Researcher: The target is the GW domain of the bifunctional autolysin from Staphylococcus epidermidis.

Target sequence: STQTVNQIAQVKANNSGIRASVYDKTAKSGTKYANRTFLINKQRTQGNNTYVLLQDGTSNTPLGWVNINDVTTQNI

Starting nanobody: QLQLVESGGGLVQAGGSLRLSCTASGSAVRMGWFRQGPGKEREFVAYIRVKTGRTYYADSVKGRFTISRDNAKNTLYLQMNSLKSEDTAVYYCAATITSGDVKLVWGKGTRVTVSS

Predicted structure:
Amino acid sequence: STQTVNQIAQVKANNSGIRASVYDKTAKSGTKYANRTFLINKQRTQGNNTYVLLQDGTSNTPLGWVNINDVTTQNI
Amino acid sequence: QLQLVESGGGLVQAGGSLRLSCTASGSAVRMGWFRQGPGKEREFVAYIRVKTGRTYYADSVKGRFTISRDNAKNTLYLQMNSLKSEDTAVYYCAATITSGDVKLVWGKGTRVTVSS
Repeated sequence: STQTVNQIAQVKANNSGIRASVYDKTAKSGTKYANRTFLINKQRTQGNNTYVLLQDGTSNTPLGWVNINDVTTQNI
Repeated sequence: QLQLVESGGGLVQAGGSLRLSCTASGSAVRMGWFRQGPGKEREFVAYIRVKTGRTYYADSVKGRFTISRDNAKNTLYLQMNSLKSEDTAVYYCAATITSGDVKLVWGKGTRVTVSS
């Protein structure tokens, strides 16, 4: 299920990448997001994995889903 | 319609300081700063809850940047100290009008260039 959140997330240097969908078999590279901080507005559990949706805030266009283990989060 | 107008950007040497301002034309529940460096996605810098004054910072700026607000002037500030070349970016003021709203209202930005 998908939950609405209001948090910030710093992406870890050693991350497993970014997905357009939580159902994607493979992630795209997350290197350009490493050590950077983004808004997140959604959290979704899929099987044994939990993902957060990175936003840059310029519209309703998200950057993508990153595994919660690849970020440090803070409520705002 | 809420409008946000940034000012205070400019050229500064590494190690220097700069203060950005953002004047709002109406009420907001949260206000903050984002930045977009050359070739990068826009990223979070700092946020403040207007009612409580609670602040939040990206790890990369903690201890160097301070967000604050003058309620009488409806003006948001970002004091930037110990500036680094990696702080070079267009800085955008952003605001949330209602507590349940995830969509941000944006200013047009002010450019900060940190030379080494």

Modeller: All structures and binding outcomes here are computed predictions, not measurements.

Researcher: Numbering sequentially along each chain, what does Arg30Ala do in the binder's CDR1?

Modeller: It is predicted to bind worse. Arg30 only grazes target Asn6, yet with alanine the binder has no reliable placement. So faint a contact hardly explains the loss.

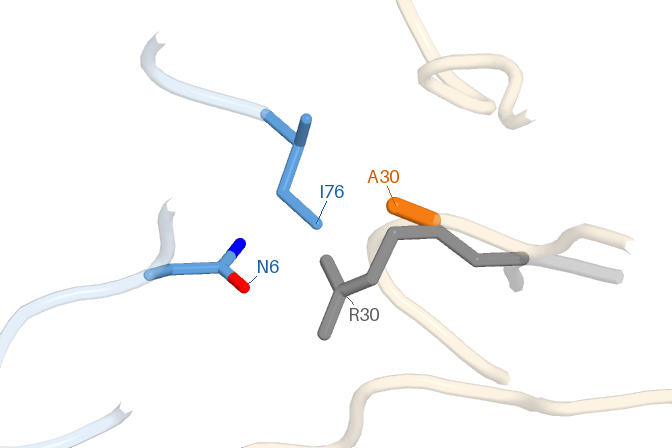
Arg30Ala near target Asn6 and Ile76, with the old side chain gray, the new one orange and target residues blue. Dashes in these pictures mark polar contacts in a single prediction; the text counts only contacts that most of the models share.

Researcher: What about Lys103Tyr, in CDR3?

Modeller: Predicted binding is worse. Lys103 has no lasting contact with the target, and the tyrosine variant's position is uncertain, so the cost of trading a charge for a ring goes unexplained.

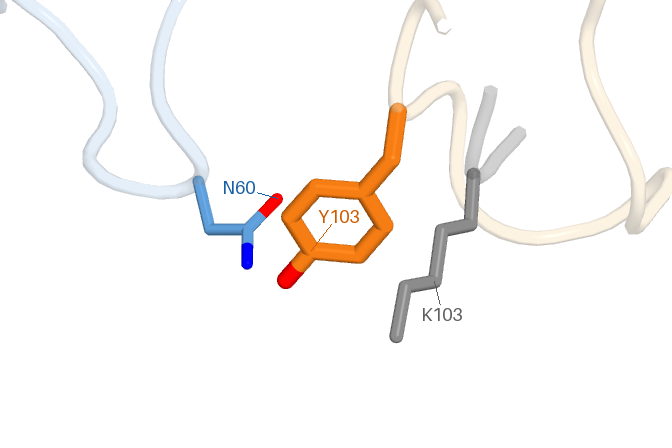
Lys103Tyr with target Asn60.

Researcher: And Tyr47Phe, at the edge of CDR2?

Modeller: The variant is predicted to bind about as well as the baseline, which stays. Either ring rests against Ile76, the last residue of the target sequence, suggesting that the hydroxyl is dispensable. Nearby, binder Arg30 also engages Ile76, without net benefit.

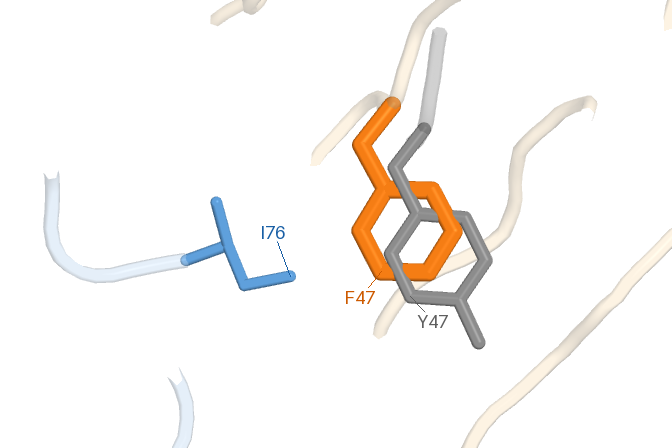
Tyr47Phe beside target Ile76.

Researcher: How does Arg30Ala/Ile97Thr/Lys103Asn fare?

Modeller: It is predicted to bind worse. Neither CDR3 residue originally holds the target steadily, Arg30 only brushes target Asn6, and no dependable complex emerges. Arg30Ala is unfavorable alone, so it may contribute here.

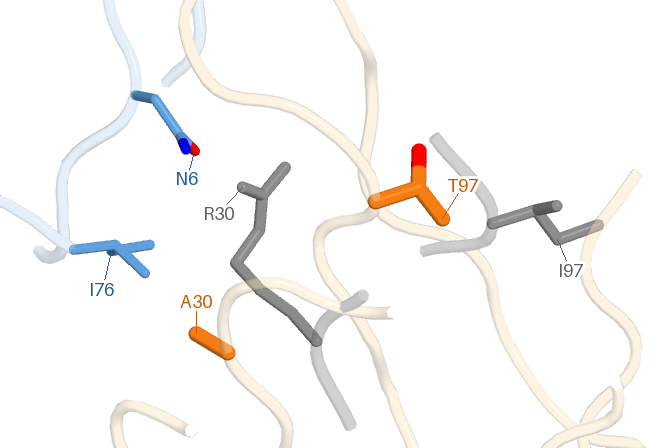
Arg30Ala and Ile97Thr with target Asn6 and Ile76.

Researcher: What happens with Tyr56Trp, at the far end of CDR2?

Modeller: Predicted binding is essentially unchanged, so tyrosine stays. It lies against target Gln74 and Ile76, whereas tryptophan keeps only Ile76. Some packing appears elsewhere, but the larger ring brings no overall advantage.

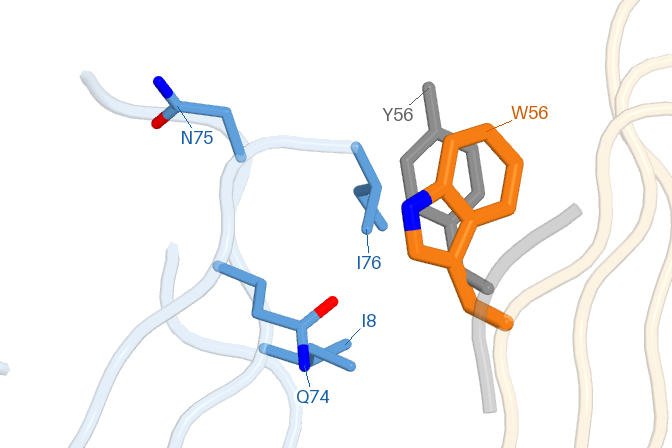
Tyr56Trp among target Ile8, Gln74, Asn75 and Ile76.

Researcher: And Arg30Tyr/Lys51Ser/Ser99Glu, spanning all three CDRs?

Modeller: This combination is predicted to bind worse. The original residues offer only Arg30's glancing contact with target Asn6, and the variant cannot be placed with confidence. It removes two positive charges and adds a negative one, but no single replacement can be blamed.

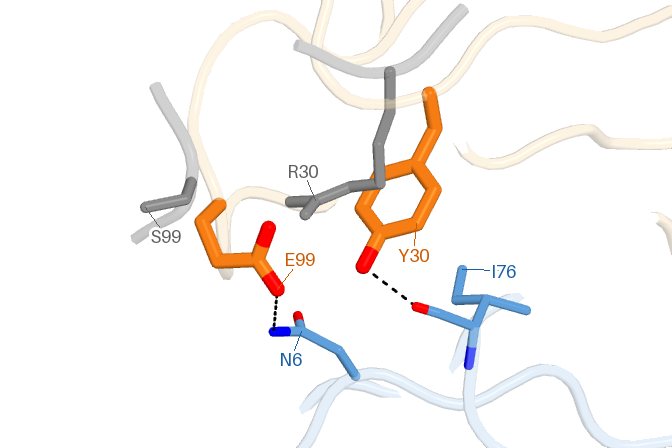
Arg30Tyr and Ser99Glu with target Asn6 and Ile76.

Researcher: What does Tyr47Val do?

Modeller: Worse binding is predicted. The ring that meets target Ile76 is gone, and the binding arrangement becomes uncertain. Since phenylalanine is tolerated, valine is probably too short for this spot, despite being hydrophobic.

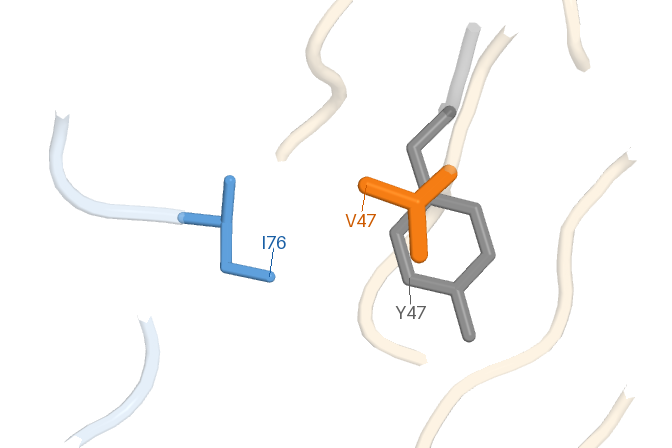
Tyr47Val beside target Ile76.

Researcher: How about Lys103Ser?

Modeller: Serine is predicted to bind worse than lysine. There is no persistent lysine contact to lose and no trustworthy new complex to inspect, so the contacts offer no reason.

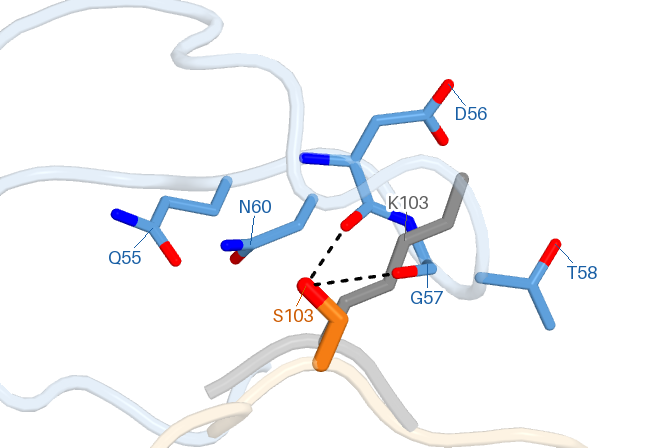
Lys103Ser, with the old binder laid onto the new pose, near target Gln55, Asp56, Gly57, Thr58 and Asn60.

Researcher: And Lys103Asn by itself?

Modeller: It too is predicted to bind worse, with no settled placement. Tyrosine, serine and asparagine all remove a positive charge, which might matter in this baseline, though no salt bridge supports that inference.

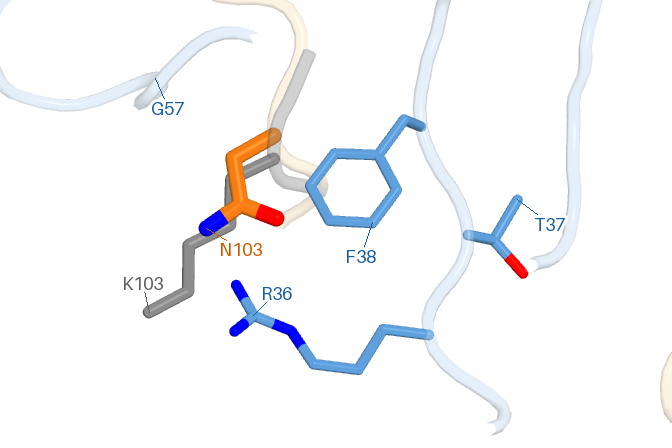
Lys103Asn, with the old binder overlaid on the new pose, alongside target Arg36, Thr37, Phe38 and Gly57.

Researcher: What is the effect of Arg49Leu, in CDR2?

Modeller: The prediction is for worse binding. Arg49 hydrogen-bonds to the backbone of target Ile76, which leucine's side chain cannot do. That loss is a plausible cause, although the new geometry is too uncertain to confirm it.

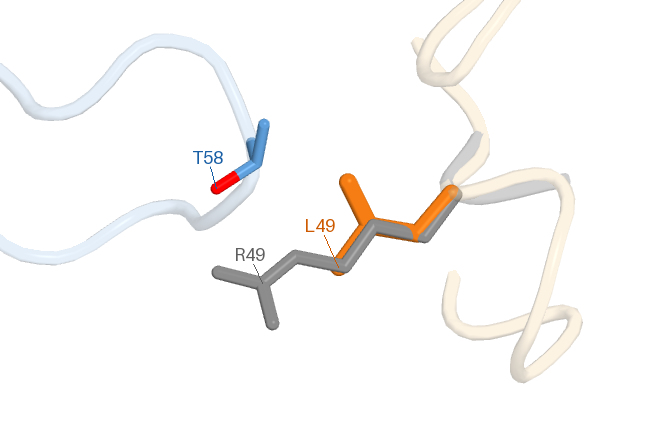
Arg49Leu and target Thr58, with the old binder superimposed on the new pose.

Researcher: What about Val102Ile, in CDR3?

Modeller: It is predicted to bind better and becomes the baseline. Valine touches target Asn41; isoleucine keeps that contact and also reaches Asn6 and Leu39. Its extra carbon probably fills the space beside hydrophobic Leu39 more snugly. Binder Trp106 also gains packing against target Thr58.

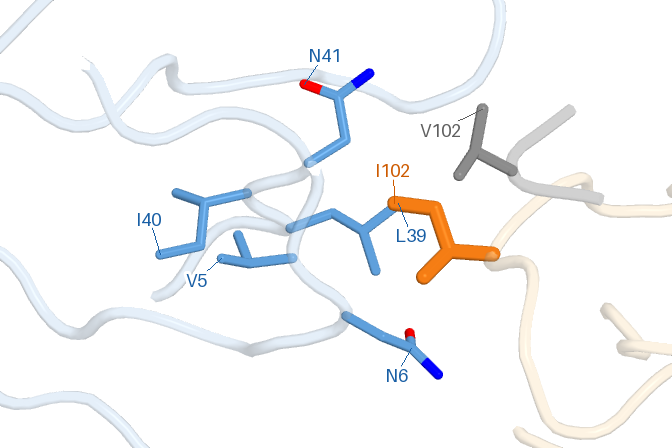
Val102Ile among target Val5, Asn6, Leu39, Ile40 and Asn41.

Researcher: On that baseline, how does Arg30Tyr/Thr96Arg/Lys103Asn fare?

Modeller: This variant is predicted to bind far better, and all three replacements carry forward. Where Arg30 only skims target Asn6 and Ile76, Tyr30 hydrogen-bonds to Asn6 and the Ile76 backbone while leaning on Ile76. Binder positions 96 and 103 previously lack stable partners. Now Arg96 hydrogen-bonds to target Asn6, and Asn103 nestles against target Ser59 and Asn60, bonding to the latter's backbone. Binder Leu104 also gains a backbone-to-backbone hydrogen bond with target Gly57.

These polar groups seem well matched to the target's loop amides and backbone. Yet Lys103Asn alone and Arg30Tyr in another combination are unfavorable on the starting design, so the benefit probably depends on context. Thr96Arg never appears alone and cannot take the credit.

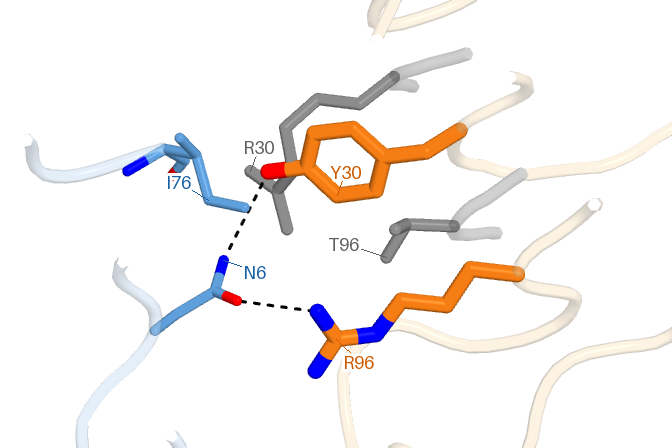
Arg30Tyr and Thr96Arg with target Asn6 and Ile76.

Researcher: What does Tyr47Ala/Asn103Val/Leu104His do?

Modeller: It is predicted to bind worse, so the baseline stands. Ala47 gives up the ring's packing against target Leu39 and Ile76. Val103 loses the hydrogen bond to target Asn60 and scarcely reaches it. His104 touches target Leu39 and Gly57 but lacks leucine's backbone bond to Gly57. Binder Glu41 also loses its salt bridge to target Arg36 and its contacts with Tyr33. Any of these losses could contribute.

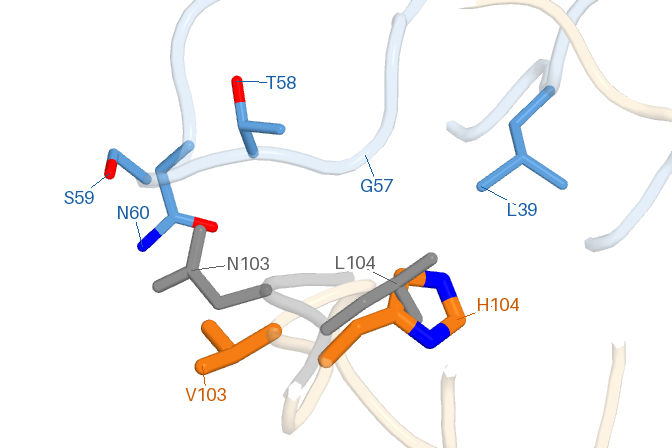
Leu104His and Asn103Val with target Leu39, Gly57, Thr58, Ser59 and Asn60.

Researcher: And Gly100Tyr, in CDR3?

Modeller: Better binding is predicted, and Tyr100 joins the baseline. Neither residue contacts the target consistently, so the contacts do not explain the gain. Replacing flexible glycine might restrain the loop, but that is conjecture.

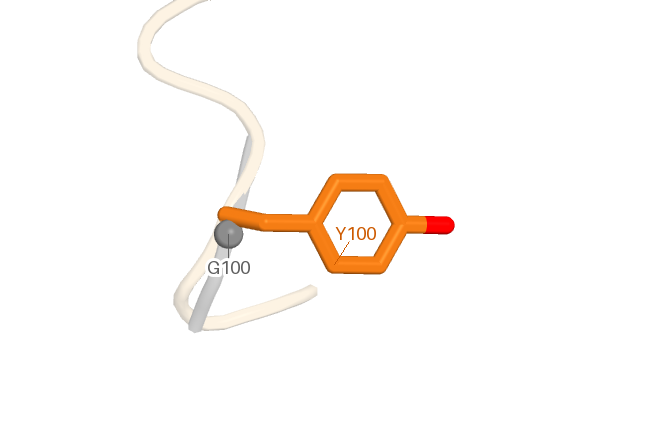
Gly100Tyr, with no target residue close enough to be drawn.

Researcher: How does Arg96Gln compare?

Modeller: It is predicted to bind about equally well, and arginine stays. Glutamine preserves the hydrogen bond to target Asn6, suggesting that the charge is not essential. Elsewhere, changes may offset each other: binder Tyr100 gains packing against target Thr4 and Val5, while hydrogen bonds from binder Tyr30 to target Asn6 and binder Tyr57 to target Gln74 disappear.

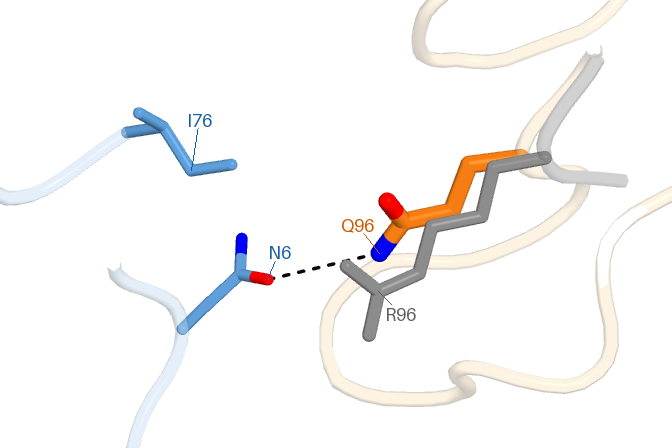
Arg96Gln with target Asn6 and Ile76.

Researcher: And Arg96Asn?

Modeller: That variant is predicted to bind far worse. Arginine bonds to target Asn6, whereas asparagine leaves no convincing bound arrangement. It carries the same amide as glutamine on a chain one carbon shorter, so insufficient reach is a likely reason.

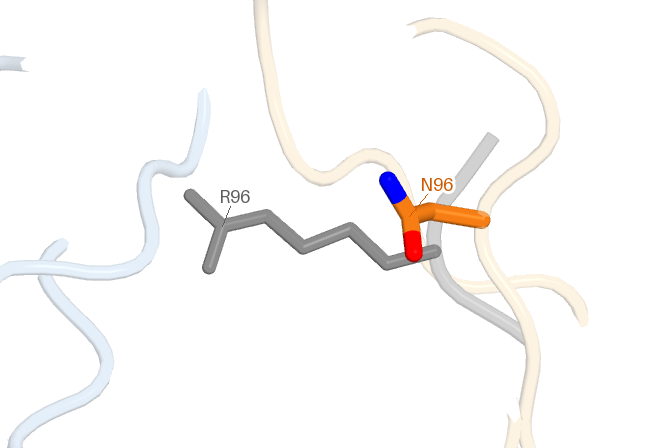
Arg96Asn, with the old binder laid onto the new pose and no target residue near enough to be drawn.

Researcher: Which design is best overall?

Modeller: The one carrying Arg30Tyr/Thr96Arg/Gly100Tyr/Val102Ile/Lys103Asn, which is predicted to bind far better than the start, with a confidently modelled interface.

Its sequence: QLQLVESGGGLVQAGGSLRLSCTASGSAVYMGWFRQGPGKEREFVAYIRVKTGRTYYADSVKGRFTISRDNAKNTLYLQMNSLKSEDTAVYYCAARITSYDINLVWGKGTRVTVSS

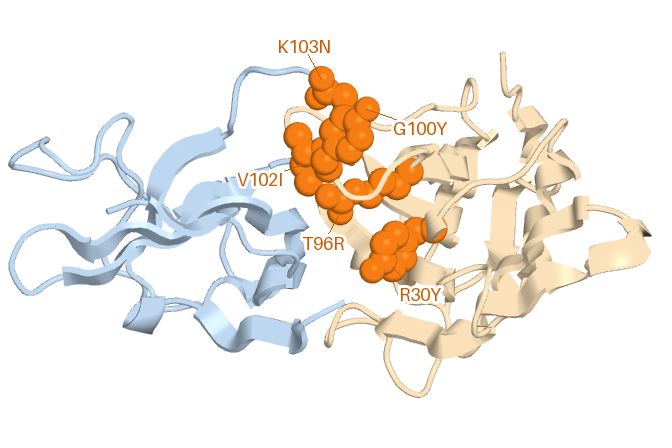
The whole final complex, with the target pale blue, the binder pale orange and side chains that differ from the start as orange spheres.

Researcher: What does this target want from a binder?

Modeller: The predictions favor framework packing on its strands, combined with hydrogen bonds to its loops. Binder Phe34 meets target Leu39, and binder Phe44 covers target Ile8 and Thr37. The binder's Glu41 and Glu43 form salt bridges with target Arg36, and Glu41 also pairs with target Lys32. No variant changes these binder positions, so their importance is inferred from contacts.

Around target Ile76, the predictions favor aromatic rings at binder positions 47 and 56, and arginine over leucine at 49. Target Asn6 suits a long hydrogen-bonding side chain at binder position 96, either arginine or glutamine. Binder Ile102 fits against target Leu39 and Asn41, while binder Asn103, Leu104 and Trp106 hold the target loop from Gly57 to Asn60. The binder's Tyr30 and Asn103 are favored as part of a set with position 96, and its Tyr100 is favored without a clear contact.

The predictions argue against short side chains such as alanine at binder position 30, valine at 47 or asparagine at 96, and against exchanging the starting Lys103 on its own.